Designing a nanobody against BB_0367

The target is BB_0367, a putative phosphotransferase enzyme IIB component from Borreliaceae.

Target sequence: MADLEKINKIKVAEHIVECFGGIKNIKNIDKDLTRIKILVDSNSLVKRDDLTKNDNIIGTIKSNELTEVVINFEIIEDVYNKILYMMNEQKQ

Starting nanobody: QLQLVESGGGLVQAGGSMRLSCAASGSVSGYLNGWHRQAPGKQRELVAAIYRGGTRYDDSVKGRFTISRDNTKNTVYLQMNSLKVEDTAVYYCARIGQGPNGADYWGQGTQVTVSS

This is the structural model for those sequences.
Amino acid sequence: MADLEKINKIKVAEHIVECFGGIKNIKNIDKDLTRIKILVDSNSLVKRDDLTKNDNIIGTIKSNELTEVVINFEIIEDVYNKILYMMNEQKQ
Amino acid sequence: QLQLVESGGGLVQAGGSMRLSCAASGSVSGYLNGWHRQAPGKQRELVAAIYRGGTRYDDSVKGRFTISRDNTKNTVYLQMNSLKVEDTAVYYCARIGQGPNGADYWGQGTQVTVSS
């Protein structure tokens, strides 16, 4: 409980969005037990090497236009929801 | 070079129990470790994961399977209780997301067969 409250989940979400070239570059997002799956407009804007500079991000896998971000599963739901919220705000 | 070696598989009757072990050639502490399974003709699926002190389970095994680790022995375990025929699969341990280009490291697998 206390250790999860020390993790700045908003900054993790912002870090991911920045590394994916900003919220406007993100077309779709999904998740499973250990991964956030992000579909982008332009892969050339994705800075995969910078993603793991946050220690909650364990690794990344690229498959065509889809990038999977392996993440600390204790925060995955909160991080996913924050990115989704940012995507919905951009549309308005 | 990381090596992961599974053991403990075999034949068991439905309702029985079995414990799988995954010996790692290096530390298991601080890494995302998982157990996956692959039944014939099906895709490999994650059934349990352990990271830093937390665990997560696929819904099909919740309450029946327990993942744990012994950091002094560099070993990850999967305790499987109340086994069902549907649990029949090759079980692989993995270090998730830490291989080249973010891929997983895999063991060779151990067969678990649950008979009715």

The site spans target strands bearing Arg35, Ile58 to Ile61 and Val70, loops bearing Leu33, Thr34, Phe73 and Glu74, and a neighboring helix. The nanobody meets it with its framework and three binding loops, CDR1 to CDR3. Numbering is sequential along each chain, and every replacement is in the binder. All structures and outcomes are computed rather than measured, with each effect drawn from a comparison of predicted interfaces.

Round 1. The binder's Arg56, in CDR2, lies against target Phe73 and forms a salt bridge with Glu74, while its Asn101, in CDR3, grazes target Thr60 and Ile61. What is the expected binding outcome of R56K+N101Y?

Prediction: Probably unchanged binding, so the starting design stays. Lys56 contacts target Leu33 and Phe73, and Tyr101 only brushes target Arg35. The salt bridges to Glu74 and Arg35 disappear, perhaps cancelling the new contacts, which include a hydrogen bond from binder Gln98 to target Thr60.

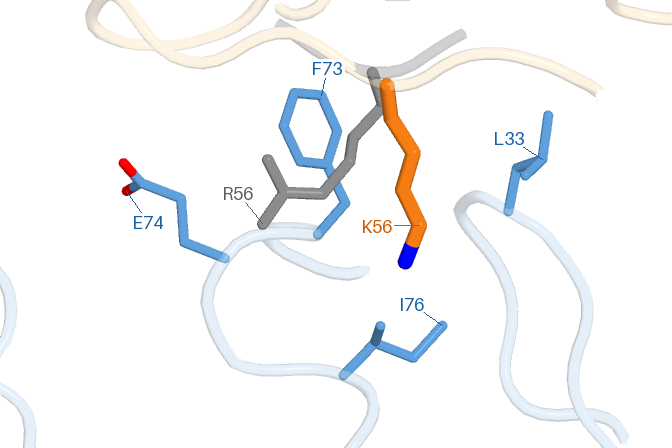
R56K beside target Leu33, Phe73 and Glu74, with the old side chain gray, the new one orange and target residues blue. Only one of the repeated predictions is pictured each time, with dashes for its possible hydrogen bonds; the discussion ignores those that don't recur across predictions.

Round 2. In CDR3, the binder's Asn101 and Ala103 both skim target Ile61, and Asn101 also skims Thr60. Is binding lost with N101Y+A103Y?

Prediction: No, it is gained, by a wide margin, and this becomes the best design so far. Tyr101 rests against Arg48 and Asp49 of the target helix and hydrogen-bonds to Asp49, while Tyr103 only grazes Ile61. Tyr101 missed this site in round 1, so Tyr103 may help position the loop.

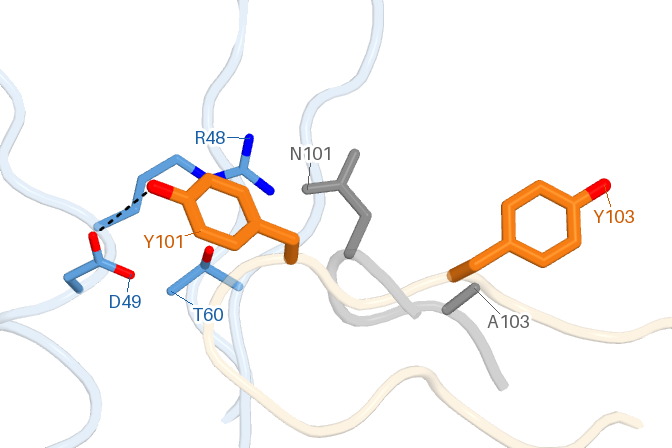
N101Y+A103Y with target Arg48, Asp49 and Thr60.

Round 3. The binder's Tyr51, in CDR2, contacts target Ile58 and Phe73, and its Gly99, in CDR3, makes backbone hydrogen bonds with target Ile58 and Thr60. Does binding rise after Y51I+G99S?

Prediction: No, it falls sharply, and the pair is dropped. No reliable bound arrangement emerges. Close backbone pairing may leave little room for a side chain at 99, though the loss of Tyr51 could also matter.

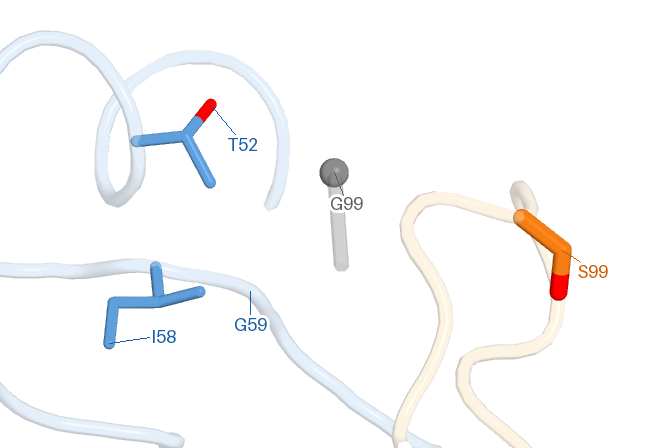
G99S laid onto the earlier design's pose, near target Thr52, Ile58 and Gly59.

Round 4. In CDR2, the binder's Tyr51 leans on target Ile58 and Phe73, and its Asp58 just reaches target Leu33. For Y51W+D58T, what is the direction of any change in binding?

Prediction: No clear change, and neither is kept. Trp51 holds the same partners and Thr58 settles against Leu33. The larger ring apparently adds little.

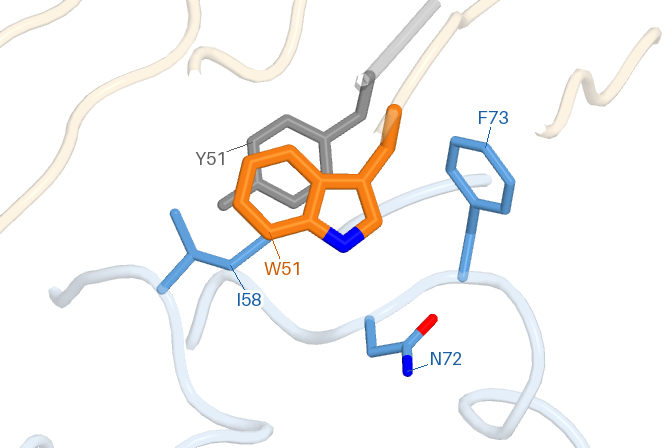
Y51W with target Ile58, Asn72 and Phe73.

Round 5. The binder's Gly97, in CDR3, lightly touches target Gly59, Ile61 and Val70, while its Tyr101 engages target Arg48 and Asp49. In which direction does G97W+Y101K push binding?

Prediction: Steeply downward, and both are discarded. The nanobody cannot be placed with confidence. Tryptophan may be too bulky against the target strands, and lysine lacks the ring that lay on the helix.

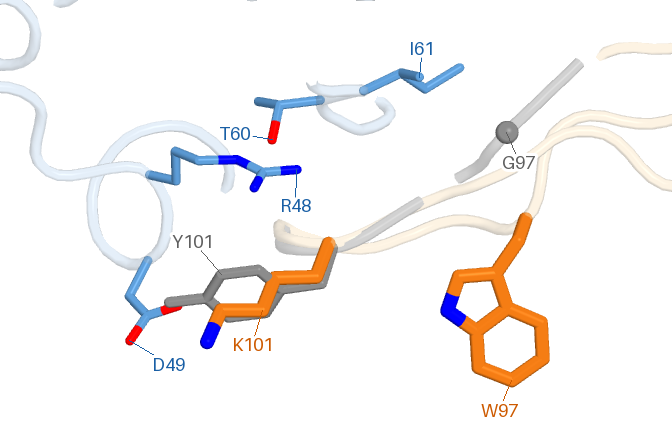
G97W+Y101K with target Arg48, Asp49, Thr60 and Ile61.

Round 6. The binder's Ile96, in CDR3, sits against target Thr34 and Val70, and its Tyr101 hydrogen-bonds to target Asp49. What binding outcome is expected from I96E+Y101H?

Prediction: Probably much diminished binding, so the round 2 design stays. There is no dependable complex to inspect. A charge beside hydrophobic Val70 is plausibly costly, and histidine may be too short to stand in for tyrosine.

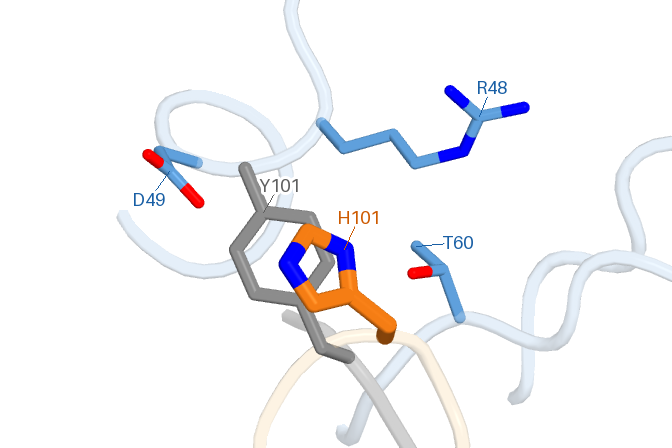
Y101H with target Arg48, Asp49 and Thr60.

Round 7. The binder's Asn33, in CDR1, has no consistent target contact, and its Tyr57, in CDR2, grazes target Leu33. Is binding lost with N33M+Y57S?

Prediction: No, it is gained, making this the best design so far. Met33 still lacks a steady partner, Ser57 still only grazes Leu33, and some packing on target Leu33 and Thr34 is lost elsewhere. The contacts do not explain the gain.

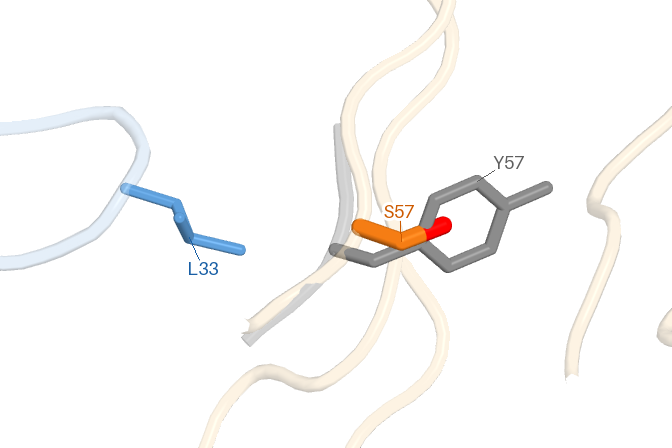
Y57S beside target Leu33.

Round 8. The binder's Gly54, in CDR2, brushes target Phe73, and its Tyr103 brushes target Ile61. Does binding rise after G54S+Y103A?

Prediction: No, it falls a long way, and the pair is set aside. Ser54 contacts target Phe73 and hydrogen-bonds to Glu74, but Ala103 has no steady contact and the nanobody shifts. CDR3 loses packing on target Val70 and Ile58, plus a backbone bond to Ile58. This fits a supporting role for Tyr103 without isolating it.

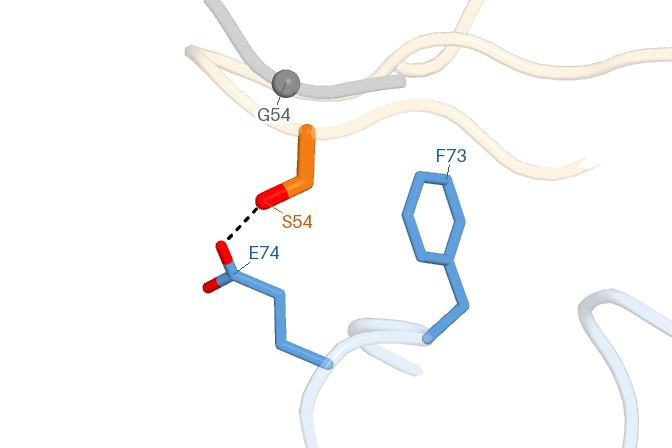
G54S with target Phe73 and Glu74.

Round 9. The binder's Gly99 pairs with the backbone of target Ile58 and Thr60, and its Tyr101 lies on target Arg48 and Asp49. For G99S+Y101N, which way does binding move, if at all?

Prediction: Downward, as binding deteriorates greatly, and neither is kept. Ser99 only skims target Thr52, Ile58 and Gly59, with the backbone bonds gone, and Asn101 scarcely reaches Arg48. The loop seems to lose its hold on strand and helix together.

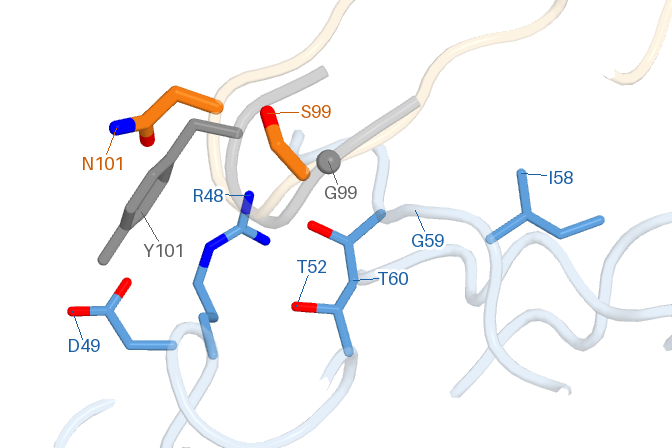
G99S+Y101N with target Arg48, Asp49, Thr52 and Ile58 to Thr60.

Round 10. In CDR3, the binder's Pro100 rests on target Thr52, its backbone hydrogen-bonded to Arg48 and Thr60, and binder Asp104 forms a salt bridge with target Arg35. In which direction does P100L+D104R push binding?

Prediction: Strongly downward, and the variant is dropped. No trustworthy placement is found. Removing proline may loosen the turn, and arginine would face Arg35 with a like charge.

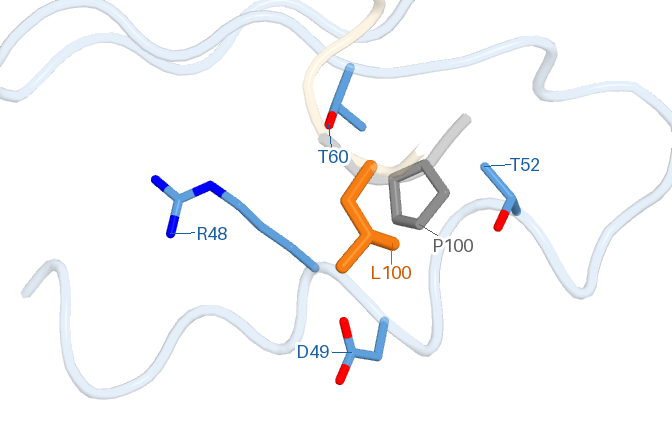
P100L with target Arg48, Asp49, Thr52 and Thr60.

Round 11. The binder's Gln98, in CDR3, lies along target Ile58, and its Tyr101 contacts target Arg48 and Asp49. What is the expected binding outcome of Q98I+Y101R?

Prediction: Probably diminished binding, so the round 7 design stays. Ile98 keeps the Ile58 contact, and Arg101 forms a salt bridge with Asp49 but lacks tyrosine's packing. Charge pairing seems only a partial substitute for the ring, although Ile98 may share the cost.

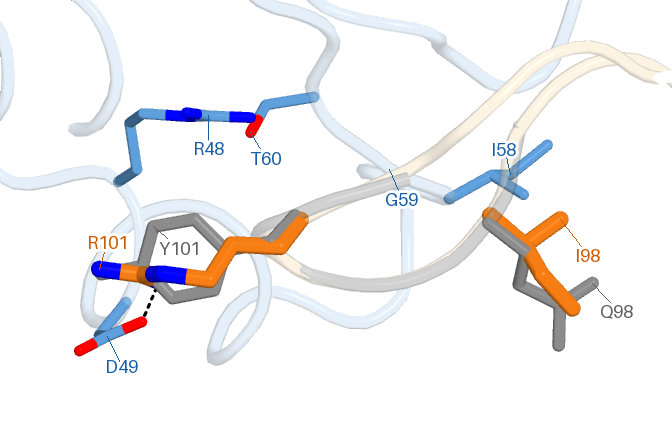
Q98I+Y101R with target Arg48, Asp49 and Ile58 to Thr60.

Round 12. The binder's Arg56 lies against target Phe73 and hydrogen-bonds to its backbone, while binder Gly97 skims target Ile58, Gly59, Ile61 and Val70. Is binding lost with R56M+G97V?

Prediction: No, it is preserved, but without a gain the pair is not kept. Met56 contacts target Leu33 and Phe73, and Val97 nestles against target Gly59 to Ile61 and Val70. The added packing may be offset by lost hydrogen bonds, at Phe73 and between binder Gly102 and target Thr60.

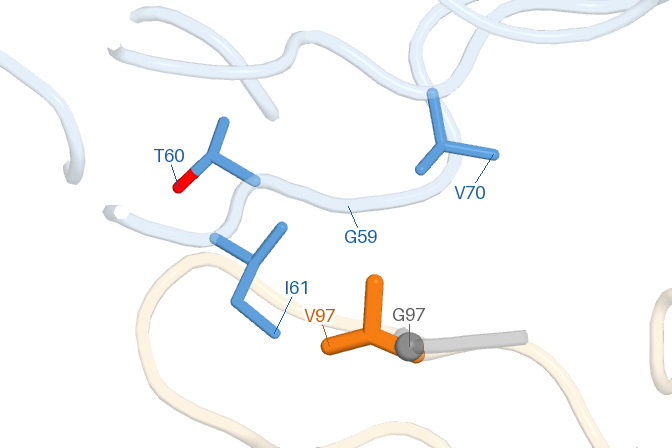
G97V with target Gly59, Thr60, Ile61 and Val70.

Round 13. The binder's Gln98 contacts target Ile58, and its Tyr101 holds target Arg48 and Asp49. Does binding rise after Q98G+Y101N?

Prediction: No, it falls heavily, and both are discarded. Gly98 hardly meets Ile58, Asn101 only brushes target Arg48 and Thr60, and binder Pro100 loses its bond to Arg48. As in round 9, asparagine looks too short to span the gap to Asp49.

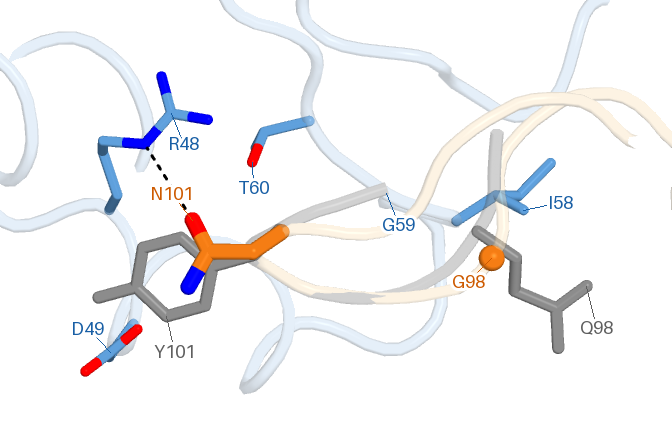
Q98G+Y101N with target Arg48, Asp49 and Ile58 to Thr60.

Round 14. The binder's Gly54 grazes target Phe73, and its Ile96 presses on target Val70. For G54S+I96L, what is the direction of any change in binding?

Prediction: Downward, as binding deteriorates, and the pair is dropped. Ser54 again hydrogen-bonds to target Glu74, but Leu96 leaves Val70 and only skims target Thr34 and Arg35. Isoleucine's branching may fit better here, though Ser54, present in both this decline and round 8, may also contribute.

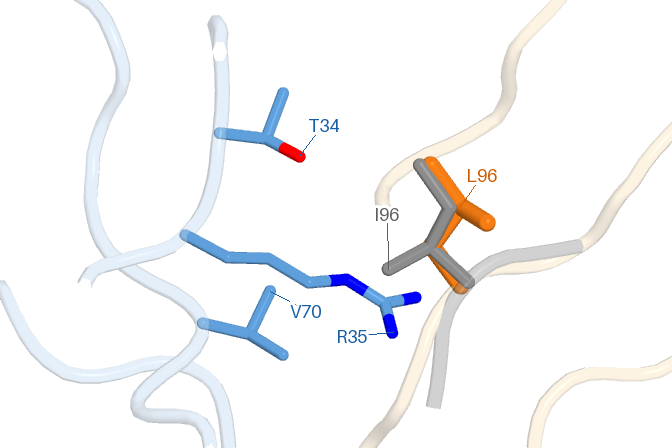
I96L with target Thr34, Arg35 and Val70.

Round 15. The binder's Tyr51 contacts target Ile58 and Phe73, and its Asp104 makes the salt bridge with target Arg35. In which direction does Y51N+D104M push binding?

Prediction: Upward, and this becomes the best design so far. Asn51 keeps only Phe73, Met104 lies against target Arg35 and Ile61, and the binder's framework His36 now hydrogen-bonds to Arg35. Nonpolar packing and a new polar partner may outweigh the salt bridge, but neither replacement is tested alone.

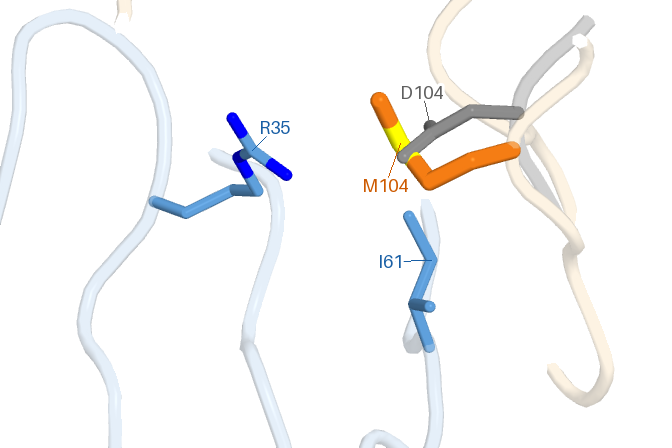
D104M with target Arg35 and Ile61.

Round 16. The binder's Ile50, in CDR2, lightly touches target Phe73, and its Gly102, in CDR3, shares a backbone hydrogen bond with target Thr60. What binding outcome is expected from I50R+G102K?

Prediction: Probably greatly diminished binding, and neither is kept. The bound arrangement is too uncertain to read. Long, charged side chains may crowd the paired backbones or disturb CDR2.

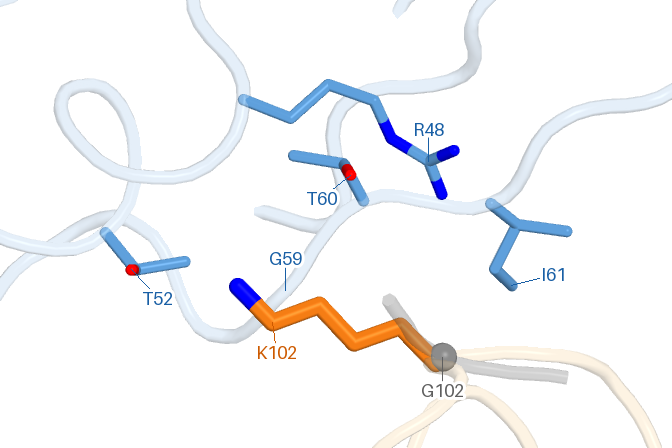
G102K laid onto the earlier design's pose, near target Arg48, Thr52 and Gly59 to Ile61.

Round 17. The binder's Gln98 rests on target Ile58, and its Gly99 bonds to the backbone of target Ile58 and Thr60. Is binding lost with Q98L+G99H?

Prediction: Yes, it declines severely, and the round 15 design stays. No convincing complex forms. As with both Ser99 variants, a side chain at 99 is the likely obstacle, though it always comes with another replacement.

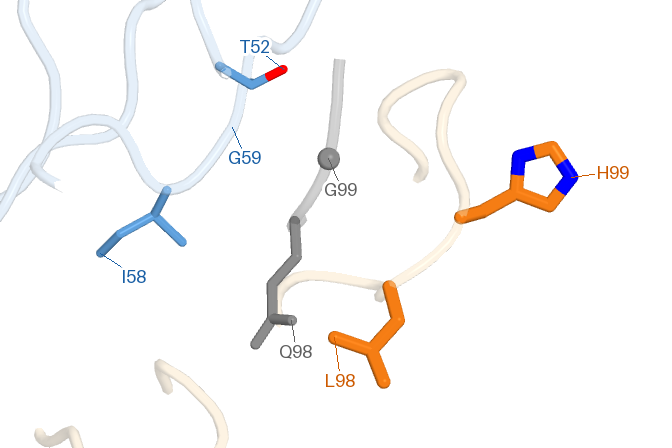
Q98L+G99H laid onto the earlier design's pose, near target Thr52, Ile58 and Gly59.

Round 18. The binder's Gly54 just reaches target Phe73, and its Gly102 bonds to the backbone of target Thr60. Does binding rise after G54I+G102I?

Prediction: No, it falls steeply, and the pair is discarded. Ile54 contacts target Phe73 and Glu74, while Ile102 keeps the backbone bond and covers target Ile58 to Ile61 and Val70. However, binder Gly99 loses its bond to Thr60, and binder His36 its bond to target Arg35. The added bulk seems to displace better interactions than it supplies.

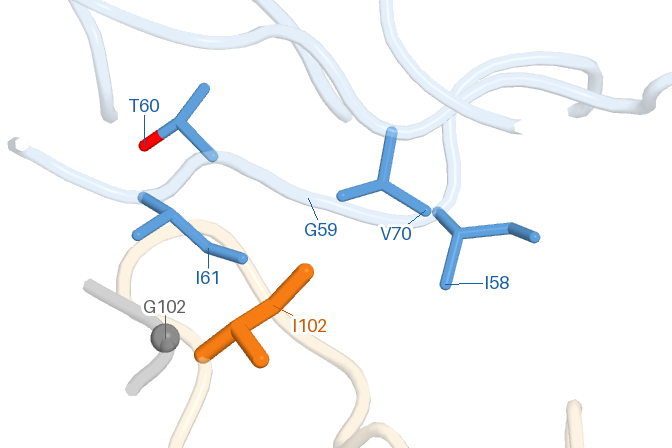
G102I with target Ile58 to Ile61 and Val70.

The best design overall is that of round 15, carrying N33M+Y51N+Y57S+N101Y+A103Y+D104M. It is predicted to bind far better than the start, with a confidently modelled interface.

Final nanobody: QLQLVESGGGLVQAGGSMRLSCAASGSVSGYLMGWHRQAPGKQRELVAAINRGGTRSDDSVKGRFTISRDNTKNTVYLQMNSLKVEDTAVYYCARIGQGPYGYMYWGQGTQVTVSS

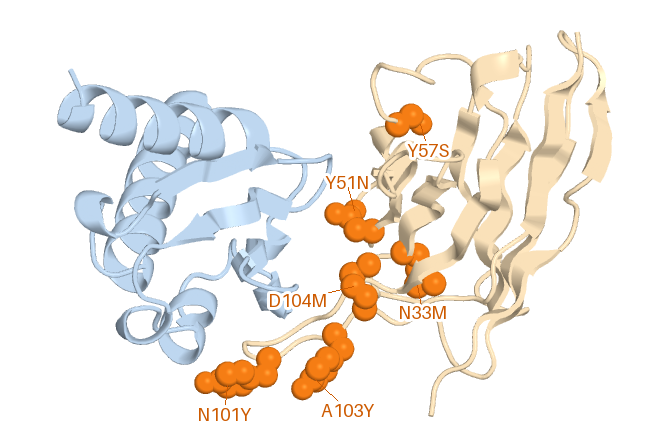
The final complex, with the target pale blue, the binder pale orange and side chains that differ from the start as orange spheres.

The predictions favor a binder whose CDR3 pairs backbone to backbone with the target strand at Ile58 and Thr60, using glycines at 99 and 102 and proline at 100. They favor tyrosine at 101, which offers both packing and a hydrogen bond to the target helix at Arg48 and Asp49, probably supported by binder Tyr103. Binder Ile96, Gln98 and Met104 supply nonpolar surface to target Val70, Ile58 and Ile61 respectively, while binder His36 gives target Arg35 a polar partner. The binder's Leu32, Ala49, Asn51 and Arg56 surround target Phe73, with some latitude at 51 and 56, and its Leu46 covers the target loop from Asp32 to Thr34.

Because replacements come in pairs, the cautions are inferences. The predictions disfavor side chains at binder positions 54, 99 and 102, giving up Tyr101 or Pro100, glutamate or leucine at 96, tryptophan at 97 where valine is tolerated, and a positive charge facing target Arg35.